The target is the bacterial addiction module antidote protein of the HigA family.

Target sequence: MRKTAKRRPPVHPGEILREEFMKGRDLSAYALSKGLGVPAPRVNDLINEKRGLSPDTARRLAAYFGNSVEFWMGLQADYEIELERDKCSDEELHAIVNAPSG

Starting nanobody, numbered sequentially: EVQLVESGGGLVQPGGSLRLSCAASGFSVSTNNVGWFRQAPGQEREFVALIYKSRGITDYEDSAKGRFTISRDNAKNTVYLQMNSLKPEDTGVYFCAAQKPGQVAKRDFAYWGQGTQVTVSS

Modelled complex:
């Protein structure tokens, strides 16, 4: 049975990048932007959670940190799903009629 | 003293399932990154799955994606690896491992369990 819990803030990919990939390495936003080959504002906006994680940035992060593009894009997808959950209640979704049988 | 104790290994047929447990003491699984590694005879230890302290985000080696699920129970201070659709190539000793606070290098883990044997054979 799904427990109805108080909503947590959705997990933004920038939080994970900042907390798990930069903080322990003493990796600054500037240094990361140079390593990725992107403008510093892109990295700053991402780690401050002002910008979503694009596929281009995900590919660069995967190359830089040695993990998968799917890891990064999955974080972004999960984030978007959680944002949508906050906008549309289970009641509204339940009212949607299933597609007609062919 | 930090201890990691794995359990749940055994012999299973191809296509079967096992759930491994890693009971931790001396630190909290909610504040440390915890992962699973495996080692087949004559092979190097390989990464299987990791659960990050931050928000419980998970990462998997390619061969584990879609079949294995890492999770944690903070109340029991335990990390699990649910393994489904097991294949003979999954055979090996499975180790639970944890990073010290501040460890950040990929696969740089300070604490290791003794391992639990998983054998997938018909």
């Amino acid at each position: 049975m799904r427990k109805t819990a108080k909503r947590r803030p959705p997990v933004h990919p920038g939080e994970i990048l900042r907390e798990e990939f930069m903080k322990g390495r003493d990796l600054s936003a500037y240094a990361l932007s140079k390593g990725l080959g992107v403008p510093a504002p892109r990295v700053n906006d991402l780690i401050n959670e002002k910008r979503g994680l694009s596929p281009d940035t995900a590919r660069r992060l995967a190359a830089y940190f040695g993990n998968s593009v799917e890891f990064w894009m999955g974080l972004q997808a999960d984030y978007e799903i959680e944002l949508e959950r906050d906008k549309c209640s289970d009641e509204e979704l339940h009212a949607i009629v299933n597609a007609p049988s062919g | 003293e930090v201890q990691l104790v794995e359990s749940g290994g055994g012999l299973v047929q191809p296509g079967g399932s096992l759930r491994l447990s890693c009971a931790a003491s001396g630190f909290s699984v909610s504040t440390n990154n915890v992962g699973w590694f495996r080692q087949a005879p004559g092979q190097e230890r390989e990464f299987v799955a990791l659960i990050y302290k931050s928000r419980g985000i998970t990462d998997y080696e390619d061969s584990a994606k879609g079949r294995f699920t890492i999770s944690r129970d903070n109340a029991k201070n335990t990390v699990y690896l649910q393994m489904n659709s097991l294949k003979p190539e999954d055979t090996g000793v499975y180790f639970c491992a944890a990073q010290k606070p501040g460890q950040v290098a990929k696969r740089d883990f300070a604490y290791w369990g003794q391992g639990t044997q998983v054998t997938v054979s018909s």

All structures and binding effects here are model predictions, untested by experiment.

## Design 1: N33D+G102I

The binder's Asn33, in CDR1, hydrogen-bonds to target Glu20, while Gly102, in CDR3, grazes target Gly24. The predicted effect is strongly negative, so the starting nanobody remains the incumbent, the best design so far. No reliable bound structure emerges. Aspartate probably repels Glu20, although the isoleucine may also contribute.

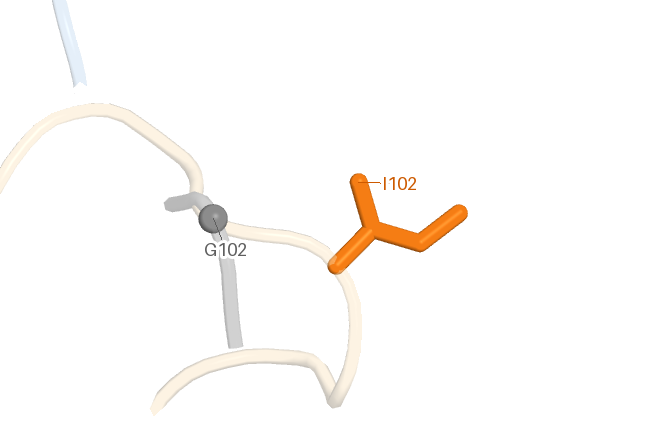
G102I overlaid on the incumbent's pose, with no target residue near enough to draw (close-ups show old side chains in gray, new ones in orange and target residues in blue). Only one of the repeated predictions is pictured each time, with dashes for its possible hydrogen bonds; some don't hold up in repeat predictions, and the text doesn't count them.

## Design 2: N33L+S54R

Like Asn33, the binder's Ser54 in CDR2 engages target Glu20, through packing and both side-chain and backbone hydrogen bonds. Replacing the two has a large negative predicted effect and leaves the docking uncertain. Leucine's side chain cannot hydrogen-bond, and arginine may be too long to reproduce serine's geometry.

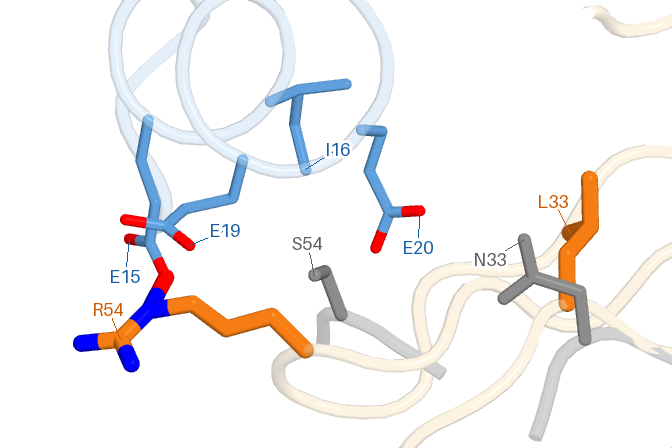
N33L+S54R beside target Glu15, Ile16, Glu19 and Glu20.

## Design 3: S54Y+V104Y

Tyrosines replace the binder's Ser54, a partner of target Glu20, and Val104, which rests against target Arg25 from CDR3. The predicted effect is negative. With no dependable pose, it is unclear which ring is the problem.

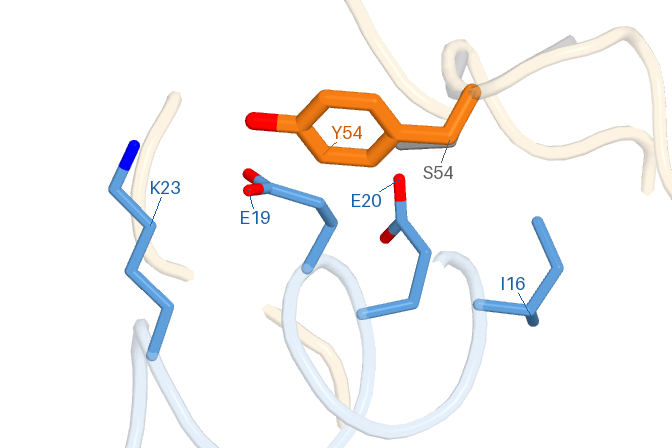
S54Y overlaid on the incumbent's pose, with target Ile16, Glu19, Glu20 and Lys23.

## Design 4: Y52K

Tyr52 in CDR2 lies against target Glu20, Phe21 and Phe71. For this single mutation, the predicted effect is sharply negative, and the binder cannot be placed with confidence. Lysine could pair with the glutamate, but a flexible, charged chain is probably a poor substitute for a ring beside two phenylalanines.

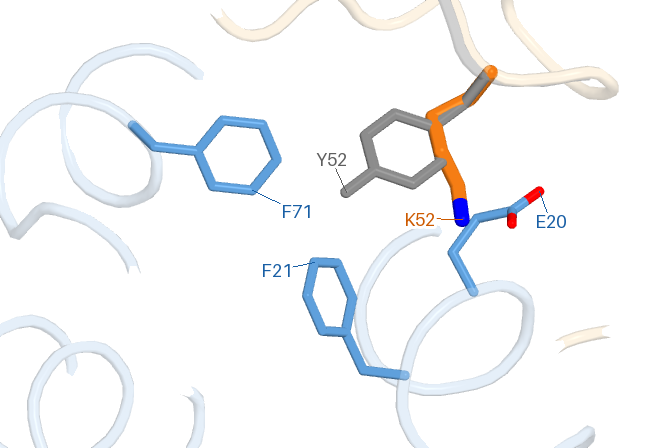
Y52K overlaid on the incumbent's pose, with target Glu20, Phe21 and Phe71.

## Design 5: Y52N+R55N

The binder's Tyr52, with its aromatic contacts, now changes alongside Arg55 in CDR2. On the target, this arginine forms a salt bridge with Glu15, hydrogen-bonds to the Pro9 backbone and touches Val11, despite nearby Arg8. The pair's predicted effect is heavily negative, with no clear binding mode. Asparagine likely lacks the surface needed at one position and the reach and charge needed at the other.

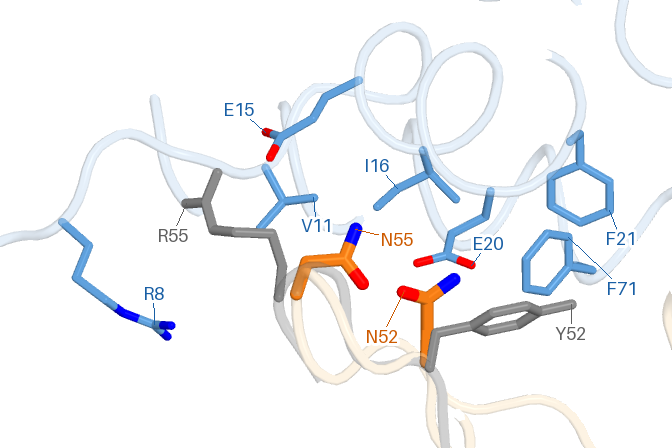
Y52N+R55N overlaid on the incumbent's pose, with target Arg8, Val11, Glu15, Ile16, Glu20, Phe21 and Phe71.

## Design 6: I57Y+D59I

In CDR2, Ile57 sits on a hydrophobic patch made of target Val11, Ile16, Phe71 and Leu75. The binder's Asp59 also touches that phenylalanine. A strongly negative effect is predicted, and the new contacts are unresolved. Tyrosine may overfill the patch, but the cost of losing the aspartate cannot be separated out.

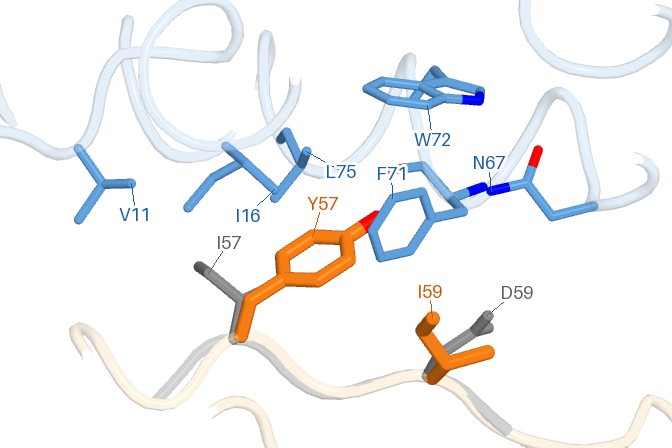
I57Y+D59I overlaid on the incumbent's pose, with target Val11, Ile16, Asn67, Phe71, Trp72 and Leu75.

## Design 7: K106R

Lys106 in CDR3 only brushes target Gly66. The predicted effect is positive, and K106R is carried forward in the new incumbent. The arginine packs against target Asn67. Since the charge is unchanged, the gain plausibly comes from the broader, flat guanidinium group.

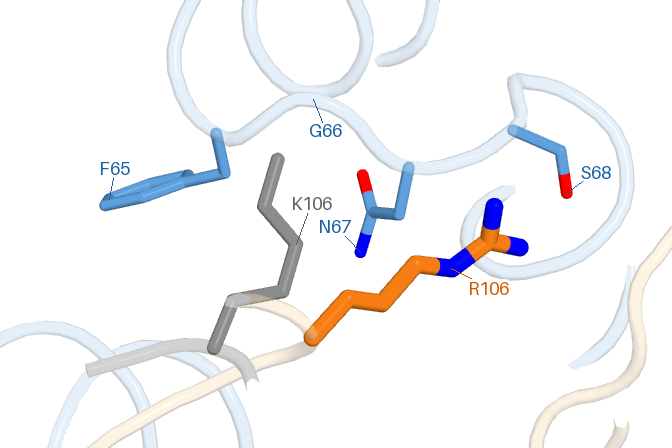
K106R beside target Phe65, Gly66, Asn67 and Ser68.

## Design 8: S54F+I57P

The binder's Ser54 bonds to target Glu20, and its Ile57 covers the hydrophobic patch. Against the new incumbent, the predicted effect is very negative, and no convincing complex forms. Phenylalanine lacks serine's hydroxyl, while proline removes a backbone NH and may distort CDR2.

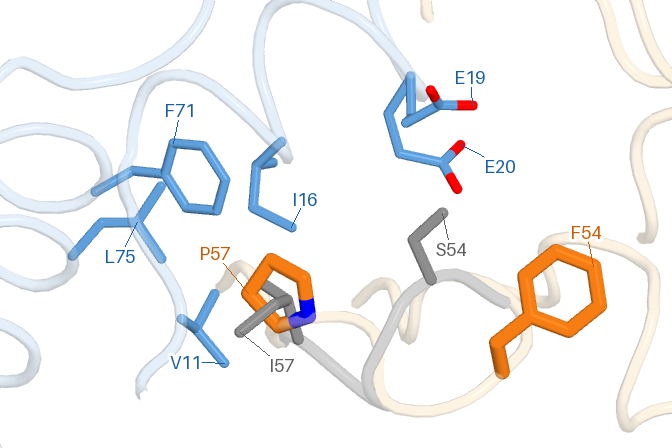
S54F+I57P overlaid on the incumbent's pose, with target Val11, Ile16, Glu19, Glu20, Phe71 and Leu75.

## Design 9: I57L+G102M

The binder's Ile57, on the patch, becomes its isomer, and its Gly102, lightly touching target Gly24 and Arg25, gains a long side chain. Here the predicted effect is strongly negative, with the pose in doubt. Methionine may lack room, or leucine's different branching may fit poorly.

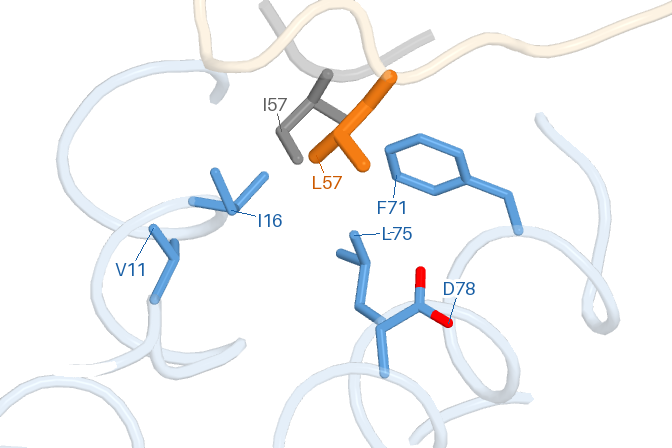
I57L among target Val11, Ile16, Phe71, Leu75 and Asp78.

## Design 10: S54K+V104Y

The binder's Ser54 and Val104 contact target Glu20 and Arg25, respectively. Their replacement gives a large negative predicted effect and no trustworthy structure. Both designs containing V104Y lose ground, which casts suspicion on that tyrosine without isolating it. Lysine may also miss serine's short hydrogen bond.

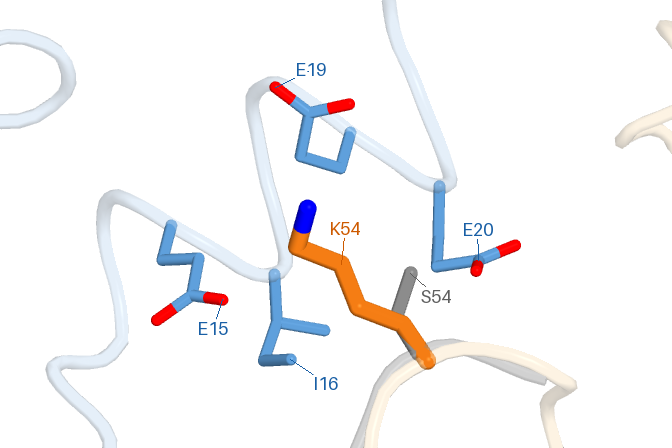
S54K overlaid on the incumbent's pose, with target Glu15, Ile16, Glu19 and Glu20.

## Design 11: R55F+G102Q

The binder's Arg55 pairs with target Glu15, and its Gly102 skims target Gly24 and Arg25. The predicted effect is severely negative, leaving the placement unsettled. Phenylalanine can supply neither the salt bridge nor the hydrogen bond to target Pro9, and glutamine may crowd CDR3.

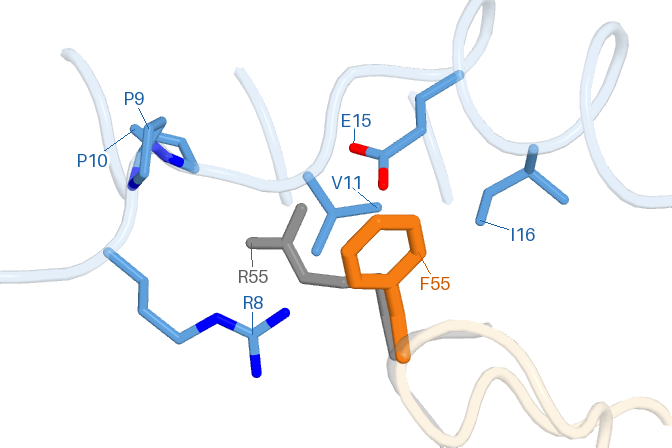
R55F overlaid on the incumbent's pose, with target Arg8, Pro9, Pro10, Val11, Glu15 and Ile16.

## Design 12: K53Y+I57V

In CDR2, Lys53 forms a salt bridge with target Glu20, while the binder's Ile57 occupies the patch. Together the mutations have a strongly negative predicted effect, without an interpretable pose. Losing a positive charge beside the glutamate is a plausible cause, since valine only shortens isoleucine by a carbon.

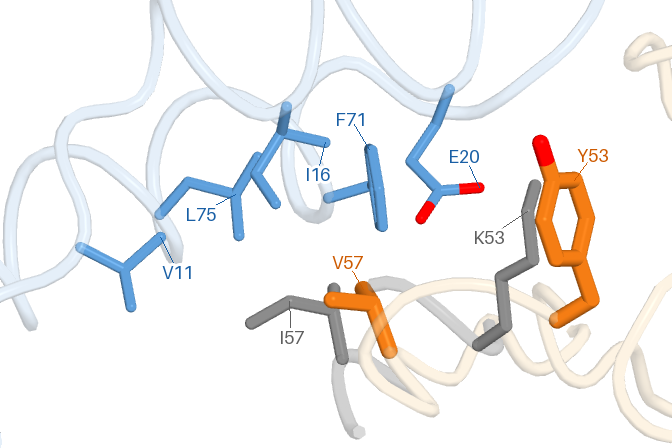
K53Y+I57V with target Val11, Ile16, Glu20, Phe71 and Leu75.

## Design 13: D59Y

The binder's Asp59 leans on target Phe71. The predicted effect of tyrosine here is large and negative, and no firm pose results. The old contact does not explain this, because a ring might seem a natural partner for phenylalanine. Perhaps the space suits only a short side chain, or the charge matters.

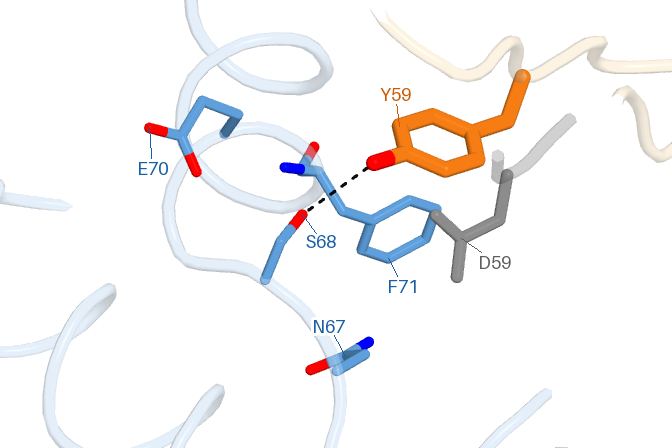
D59Y near target Asn67, Ser68, Glu70 and Phe71.

## Design 14: S54Y+I57V

The binder's Ser54 hydrogen-bonds to target Glu20, and its Ile57 touches target Val11, Ile16, Phe71 and Leu75. The predicted effect is positive, so both mutations join K106R in the incumbent.

The new Tyr54 keeps the backbone hydrogen bond to target Glu20, bonds to target Glu15, and lies along the helix over these residues, Ile16 and Glu19. The binder's Val57 retains the patch except for target Val11.

Other binder residues adjust. Tyr52 gains a hydrogen bond to target Asn67, and Lys53 packs against target Glu20. Arg55 shifts its packing from target Glu15 to Ile16 and loses its bond to target Pro9, while Val104 leaves target Arg25.

Each mutation earlier appeared in a losing pair, which suggests that V104Y and K53Y were the liabilities there. Neither can claim this gain alone.

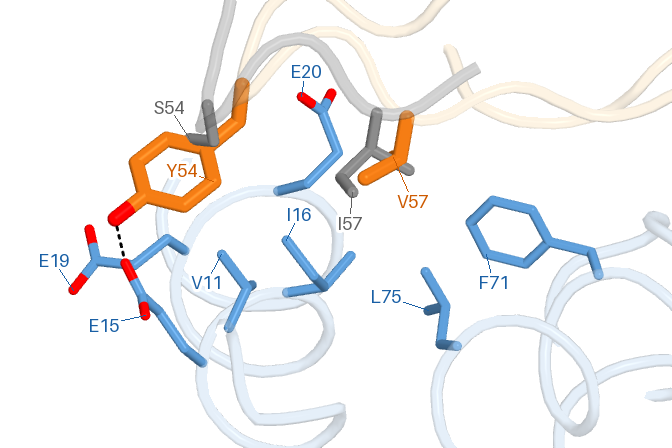
S54Y+I57V with target Val11, Glu15, Ile16, Glu19, Glu20, Phe71 and Leu75.

## Design 15: G102W+V104W

In the incumbent, Gly102 makes a backbone hydrogen bond to target Arg25, and Val104 nestles against target Phe21 and Phe65. A strongly negative effect is predicted, with no credible docking. Two tryptophans are probably too bulky where CDR3 approaches so closely.

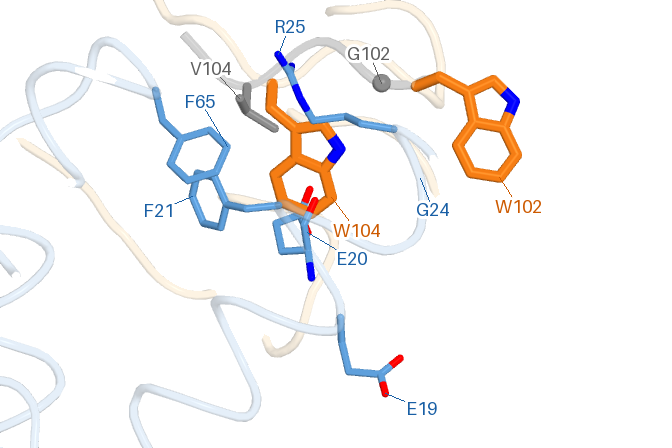
G102W+V104W overlaid on the incumbent's pose, with target Glu19, Glu20, Phe21, Gly24, Arg25 and Phe65.

## Design 16: Y54S+Q103G

The binder's Tyr54, spread over target Glu15, Ile16, Glu19 and Glu20, reverts to serine. Gln103 in CDR3 has no lasting target contact. The predicted effect is positive, making this design the incumbent.

The restored serine again bonds to target Glu20 through side chain and backbone, and the new glycine just reaches that glutamate. Binder Arg55 trades target Ile16 for its earlier Pro9 bond and Glu15 packing, and binder Val104 regains target Arg25. Hydrogen bonds from binder Tyr52 and Asp59 to target Asn67 and Ser68, respectively, disappear. Glycine may let CDR3 settle more comfortably, but its contribution is not isolated from the reversion.

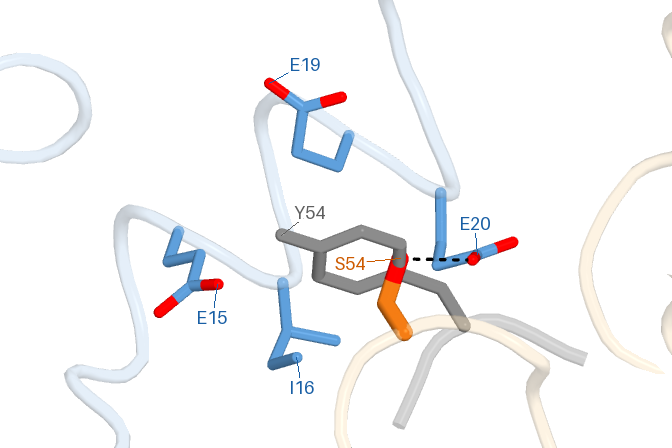
Y54S beside target Glu15, Ile16, Glu19 and Glu20.

## What the target wants

Design 16 is the best overall. It carries I57V+Q103G+K106R, with a strongly positive predicted effect relative to the start and a confidently modelled interface.

Final sequence: EVQLVESGGGLVQPGGSLRLSCAASGFSVSTNNVGWFRQAPGQEREFVALIYKSRGVTDYEDSAKGRFTISRDNAKNTVYLQMNSLKPEDTGVYFCAAQKPGGVARRDFAYWGQGTQVTVSS

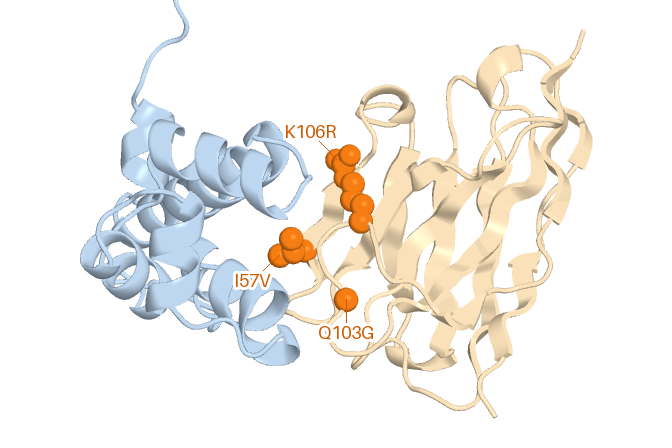
The final complex, with the target pale blue, the binder pale orange and side chains that differ from the start as orange spheres.

The predictions favor a binder that surrounds target Glu20 with hydrogen-bond donors and positive charge, supplied by Asn33, Lys53 and Ser54, and that reaches target Glu15 and Pro9 with Arg55. Binder position 54 also accepts tyrosine, at least alongside Val57.

For the target's hydrophobic surface, they favor the binder's aromatic Tyr52, a β-branched valine or isoleucine at 57, and the short Asp59. In CDR3, compact Val104 and Ala105 meet target Phe65, preceded by glycines at 102 and 103. Arginine is preferred to lysine at 106, although it is not among the final design's main contacts.

The predictions argue most directly against lysine at binder position 52 and tyrosine at 59. Paired mutations also suggest avoiding an acid next to target Glu20, loss of charge at binder positions 53 or 55, proline or an aromatic ring at 57, and bulk at 102 or 104.